The target was the sulfur carrier subunit of molybdopterin synthase from Actinomycetota, a small protein that supplies sulfur for molybdenum cofactor synthesis.

Target sequence: MEQELRDDLDHGGARGTGALVRVRHFAAARAAAGVPEEELDLAGEVDLGAVVAELERRHGDRMARVLASVSFLVDGVAARGRDTPLPAVCSVDVLPPFAGG

The binder was a 123-residue nanobody, numbered sequentially along its chain.

Starting sequence: QVQLQESGGGLVQPGGSLRLSCAASGDISGILMVGWYRQAPGHQRELVAVKNGDAVPDYTESVKGRFTISRDNARKMVYLQMNSLKPEDTAVYYCNAMRPVRPSVPGEVYVYWGQGTQVTVSS

Modelled complex:
């Protein structure tokens, strides 16, 4: 494993192999996407922000507004922010904002 | 902390029904979203159903029309009624509960999980 160390490579994160991300949409995110789930194949270092950017690119401003208020789970674990790095193969659940409260 | 304990799993024939229960204890104030996930051998855990406050529950496509999530706040219970069960529904089922870390800051959540209950659909 390792080989390297440090890097210095071309900034490939897990490196440059990217991530295969299955996104599952619920509630308003499903409506904005028009599909219940979709698969993203993202290159380079992938964090949750890259997933958000790709979803906004695919689905436009309606998706961008929805994503401003949703919660994300990465493989069942709450993401703390958009700089959360993603595994090379993972699922992201896009959950609605909490109702009430 | 919040503790969740599932029950009601078991062995059932195709076409049968089961009702899963999830008992919540501890400081459950502020729990706004509850859900059921499942994990079959060799697969990633997948969301099955989510109930977000009083909003209409949402389901993954493969269970729509067959499964119903419900919540009884007075008894601190979450249920999953599973009808028309198929072998493909065989999995360990997990209850979860979520509360916001801060209501005014989207995206920050506490997530609590149960220990899981096995459902096996087999002739």
């Amino acid at each position: 494993m390792e080989q390297e160390l440090r890097d210095d490579l071309d900034h490939g994160g897990a490196r440059g192999t990217g991530a295969l991300v299955r996104v599952r949409h619920f509630a308003a995110a499903r409506a904005a996407a028009g599909v219940p789930e979709e698969e993203l194949d993202l290159a380079g270092e992938v964090d949750l922000g890259a997933v958000v950017a790709e979803l906004e690119r695919r689905h436009g401003d309606r998706m961008a507004r929805v994503l401003a208020s949703v919660s994300f789970l990465v493989d069942g674990v709450a993401a703390r922010g958009r700089d959360t790095p993603l595994p090379a193969v993972c699922s992201v659940d896009v959950l609605p904002p909490f109702a009430g409260g | 902390q919040v503790q969740l304990q599932e029950s009601g799993g078991g062995l059932v024939q195709p076409g049968g029904s089961l009702r899963l229960s999830c008992a919540a204890s501890g400081d459950i104030s502020g729990i706004l979203m509850v859900g059921w996930y499942r994990q079959a051998p060799g697969h990633q855990r997948e969301l099955v159903a989510v109930k977000n406050g009083d909003a209409v529950p949402d389901y993954t496509e493969s269970v729509k029309g067959r499964f119903t999530i419900s919540r009884d706040n007075a008894r601190k219970m979450v249920y999953l009624q599973m009808n028309s069960l198929k072998p493909e529904d065989t999995a360990v089922y997990y209850c979860n509960a979520m509360r916001p870390v801060r209501p005014s800051v989207p995206g920050e959540v506490y997530v609590y999980w149960g220990q899981g209950t096995q459902v096996t659909v087999s002739s």

The site comprised the target's C-terminal tail from L95 onward, the strand residues F26 and L73, the helical residues R30 and S69, and the loop around A78. In the starting design, binder residues L32, M33, N52, M98, P100 and V109 surrounded target F98, while binder D58 formed a salt bridge with target R30. All structures and changes in binding described here were computed, and none was measured.

The first mutant, N52D/P100Q/V111A, came out far behind the starting design in the prediction. Binder N52 in CDR2 had hydrogen-bonded to the backbone of target P97 and A99, and in CDR3, P100 and V111 had rested against target F98 and A78, respectively. No reliable complex was modelled. A charge facing backbone carbonyls or reduced nonpolar packing could have been responsible.

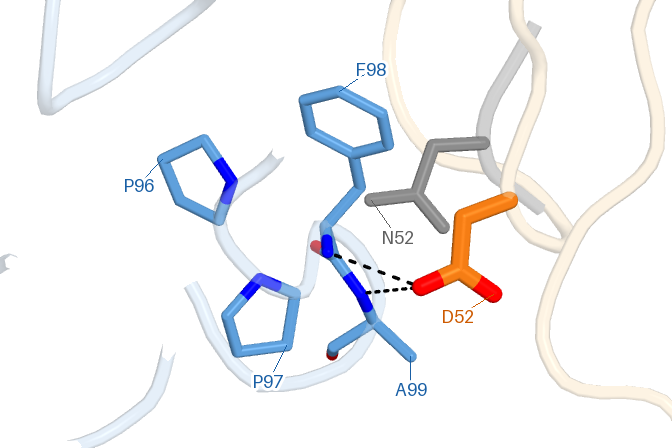
Binder mutation N52D beside target P96, P97, F98 and A99, with the old side chain in gray, the new one in orange and target residues in blue. These views use one predicted model apiece and draw its polar contacts as dashes; the text counts only contacts that most of the models share.

Predicted affinity increased with G107F/V109F, both in CDR3. Binder G107 had only grazed the target, whereas F107 lay against target L48, F72 and the loop from A79 to R82. Binder F109 kept the contacts of valine with target A78 and F98 and added S71, and the backbones of both phenylalanines hydrogen-bonded to target R80. The rings probably filled space that the smaller residues had left empty. This mutant became the best design so far.

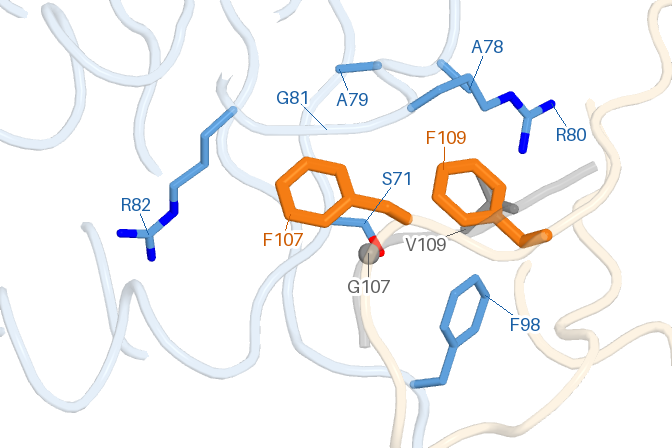
G107F and V109F with target S71, A78 to R82 and F98.

Y59V/F107L was predicted to be strongly deleterious. Binder Y59 in CDR2 had made only marginal contact with target F26 and R30, so the loss of the extensively packed F107 ring seemed the likelier cause. The mutant had no dependable binding geometry against which to check this.

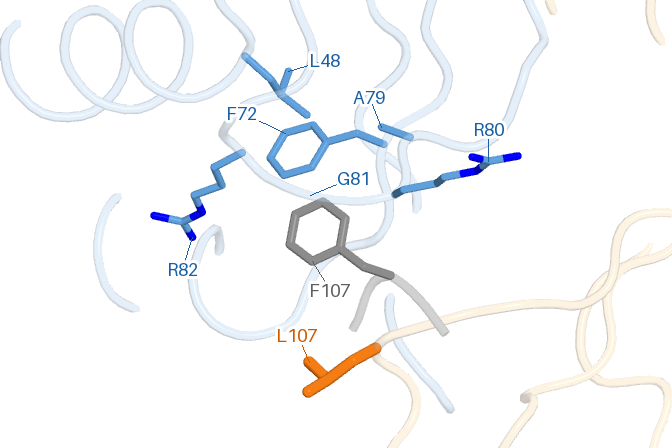
F107L with target L48, F72 and A79 to R82.

L32I/F107L was likewise far inferior by the score, and its placement on the target was uncertain. Binder L32 in CDR1 had contacted target F98, and isoleucine altered its branching while keeping it nonpolar. The recurrence of F107L suggested that leucine could not stand in for the flat ring.

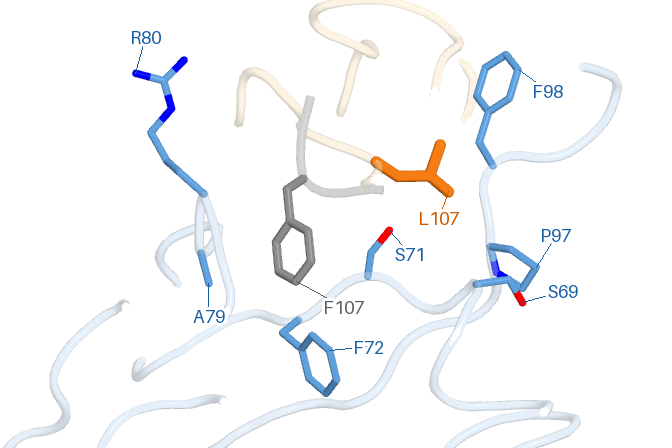
F107L among target S69, S71, F72, A79, R80, P97 and F98.

For V50L/P100T/F107L/F109L, predicted affinity decreased. Binder L50 and T100 preserved the contacts with target P96 and F98, respectively, but L107 retained only target R80, and L109 no longer reached target S71. Both backbone hydrogen bonds to R80 disappeared, suggesting that the rings had also helped to position the CDR3 main chain.

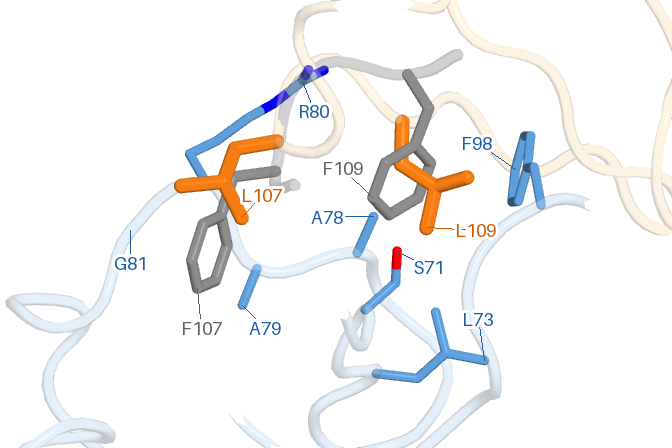
F109L and F107L with target S71, L73, A78 to G81 and F98.

The mutant G53W/S104Y came out behind in the prediction. Binder G53 and S104 had lain at the margin of the interface, just reaching target A99 and G101, respectively. Large aromatic side chains may have crowded the target's tail, although no trustworthy complex was obtained to show this.

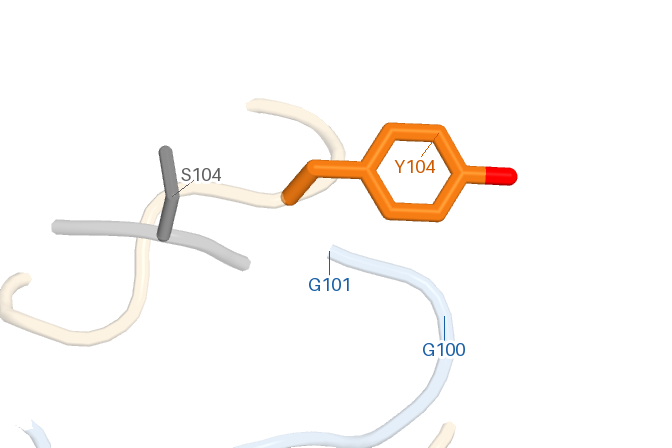
S104Y, superimposed on the earlier design's pose, near target G100 and G101.

A large decrease in predicted affinity followed L32N/D58S/P106D/F107D. These mutations removed a nonpolar neighbour of target F98 and the acid paired with target R30, and put adjacent negative charges into CDR3, one in place of the F107 ring. The complex could not be modelled with confidence, and any of these changes might have contributed.

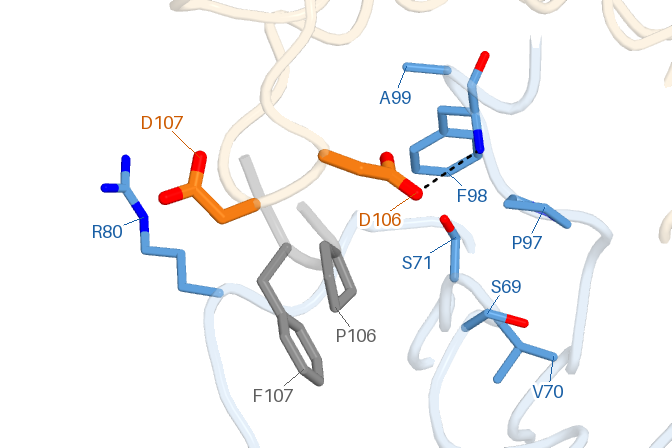
F107D and P106D with target S69 to S71, R80 and P97 to A99.

F107G/F109M was inferior by the score. Returning binder position 107 to glycine left only glancing contact with target S71 and A79. Binder M109 still packed against target S71, A78 and F98 and added L73, but neither position hydrogen-bonded to target R80. A flexible nonpolar chain at 109 apparently could not make up for the two rings.

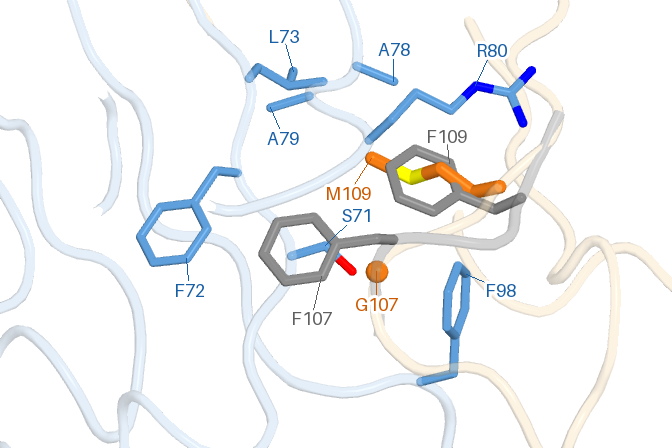
F109M and F107G with target S71 to L73, A78 to R80 and F98.

Y59E/P100W fell far behind in the prediction. Binder P100 had sat against target F98, where tryptophan may have been too bulky or may have loosened a loop that proline constrained. Any attraction between binder E59 and nearby target R30 could not be assessed, because the binding mode was unresolved.

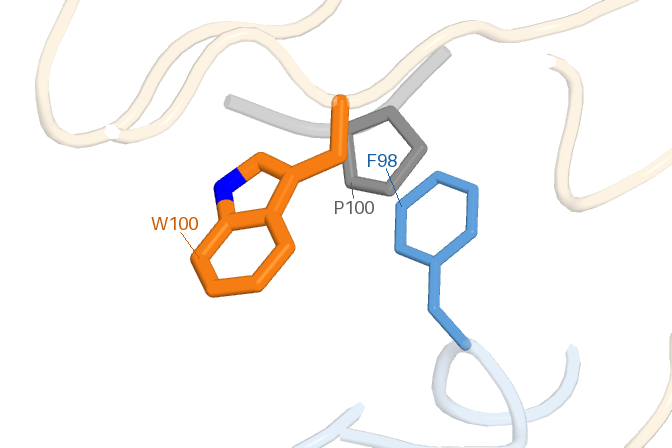
P100W, superimposed on the earlier design's pose, beside target F98.

L32D/G53A was predicted to be beneficial and became the best design so far. Binder D32 kept the contact of leucine with target F98, extended to A99 and hydrogen-bonded to its backbone, while binder N52 lost its own bond to A99. A short carboxylate is well suited to accepting a bond from an exposed backbone amide. Binder A53, like glycine, scarcely met the target, which made D32 the more plausible contributor, though it was not tested alone.

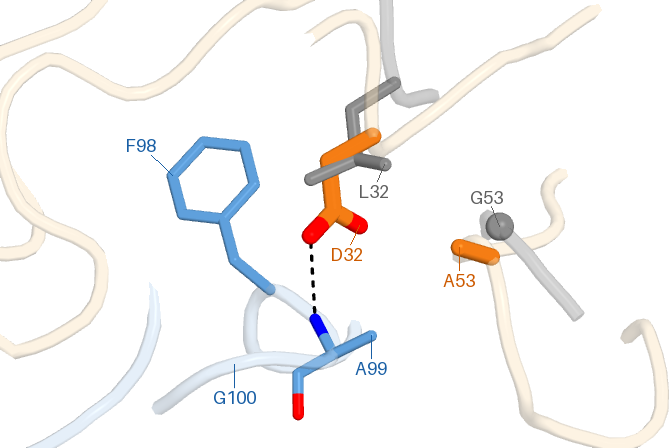
L32D and G53A beside target F98, A99 and G100.

I28T/N52A/V111I/Y112W came out ahead in the prediction, and all four mutations were carried forward. Binder A52 gave up the hydrogen bond of asparagine to target P97, showing that this bond was dispensable here. Binder I111 only brushed target A78 and R80, and positions 28 and 112 had no persistent target contact before or after. The backbone bond from binder F107 to target R80 was seen again, but the contacts otherwise did little to explain the gain.

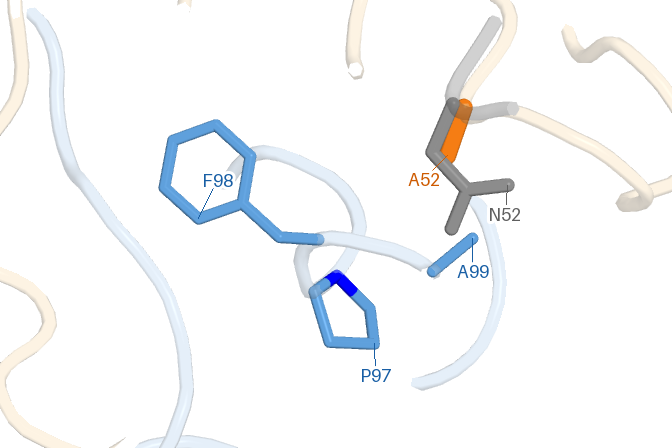
N52A beside target P97, F98 and A99.

With D32Q/F109I, predicted affinity decreased. Binder Q32 still touched target F98 but lacked the hydrogen bonds that D32 had been making to the backbone of A99 and G100, perhaps because it was longer and uncharged. Binder I109 lost both packing and hydrogen bonding with target R80, and F107 drew away from target L48 and A79. New polar contacts elsewhere, including a salt bridge from binder E61 to target R30, did not compensate.

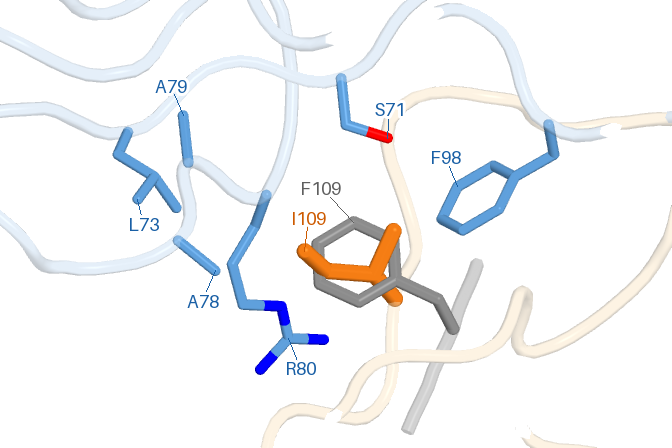
F109I with target S71, L73, A78 to R80 and F98.

D32T/A53Y/F107I/F109I was far inferior by the score and gave no credible complex. It removed the carboxylate that had held the target's tail, added bulk beside target A99 and replaced both CDR3 rings with branched aliphatic side chains. The effects could not be separated.

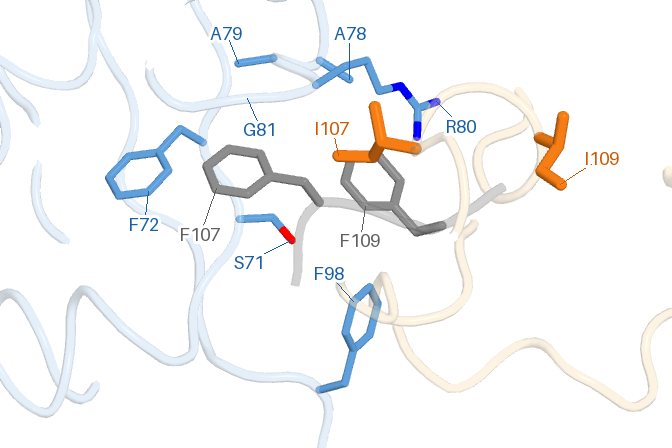
F107I and F109I, superimposed on the earlier design's pose, with target S71, F72, A78 to G81 and F98.

The prediction for D58R/F107H was also strongly deleterious. Binder D58 had contacted target F26, the backbone of A27 and the charge of R30, which arginine would be expected to repel. Histidine kept a ring at binder position 107, but a smaller and more polar one. Both explanations remained tentative, as the pose was poorly defined.

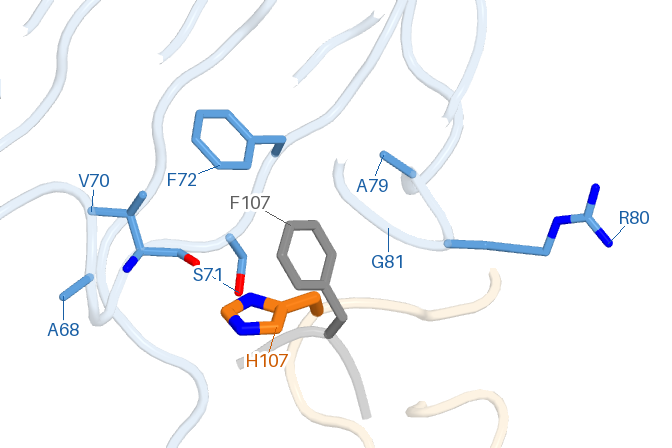
F107H among target A68, V70 to F72 and A79 to G81.

Predicted affinity increased for D54G/V101I/V105D, making it the best design so far. None of these binder positions, in CDR2 and CDR3, contacted the target consistently before or after mutation. Binder E61 gained a salt bridge with target R30, but since that had also appeared with D32Q/F109I, an indirect effect on loop shape was at least as plausible.

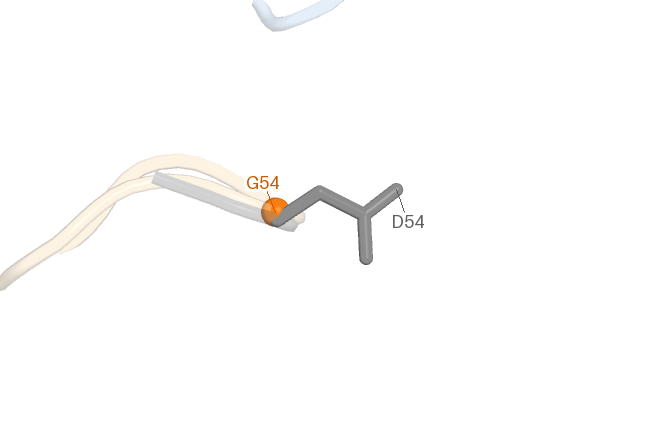
D54G, with no target residue close enough to be drawn.

D58L/Y59F/F107E/F109Y came out far behind in the prediction, without a reliable pose. Binder L58 could not pair with target R30, and E107 put a charge where a nonpolar ring had packed against target L48 and F72. The conservative mutations at 59 and 109 could not be judged against this background.

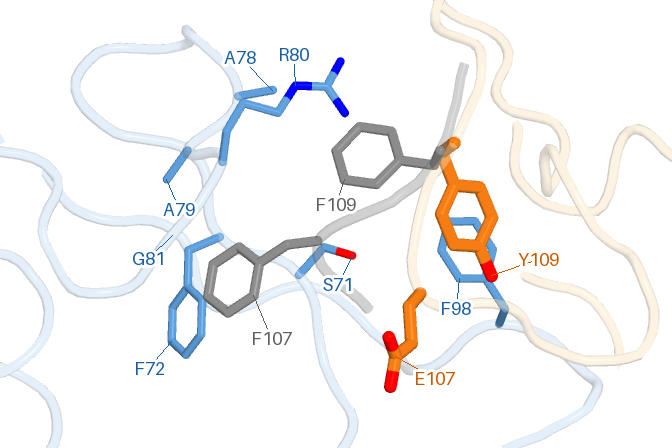
F107E and F109Y, superimposed on the earlier design's pose, with target S71, F72, A78 to G81 and F98.

The best design overall carried I28T, L32D, N52A, G53A, D54G, V101I, V105D, G107F, V109F, V111I and Y112W. It was far superior to the starting design by the score, and its interface was modelled with confidence.

Final sequence: QVQLQESGGGLVQPGGSLRLSCAASGDTSGIDMVGWYRQAPGHQRELVAVKAAGAVPDYTESVKGRFTISRDNARKMVYLQMNSLKPEDTAVYYCNAMRPIRPSDPFEFYIWWGQGTQVTVSS

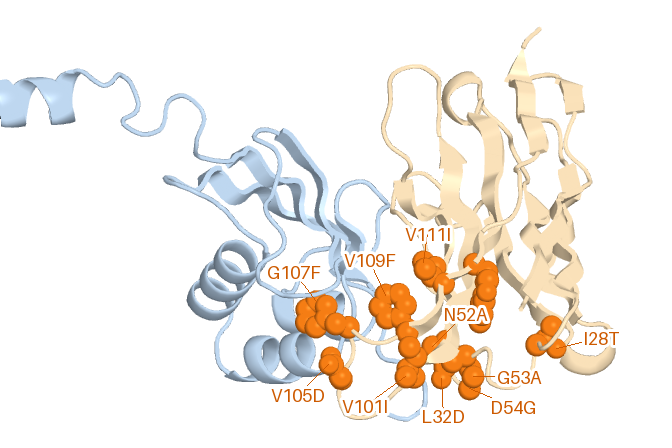
The whole final complex, with the target in pale blue, the binder in pale orange and side chains that differ from the start as orange spheres.

Taken together, the predictions favored phenylalanine at binder positions 107 and 109, the first against target L48, F72 and A79 to R82, the second against target S71, A78 and F98, and both backbones bonded to target R80. Along the target's tail, they favored nonpolar packing on F98 from binder M33, M98 and P100, aspartate at 32 to engage the backbone of A99, and small residues at 52 and 53. Target R30 was matched by the binder acids D58 and E61. The changes to avoid were smaller, aliphatic or polar replacements for the two rings, bulky aromatics at 53 or 100, and loss of the acid at 32 or 58, with the caveat that each was examined only alongside other mutations.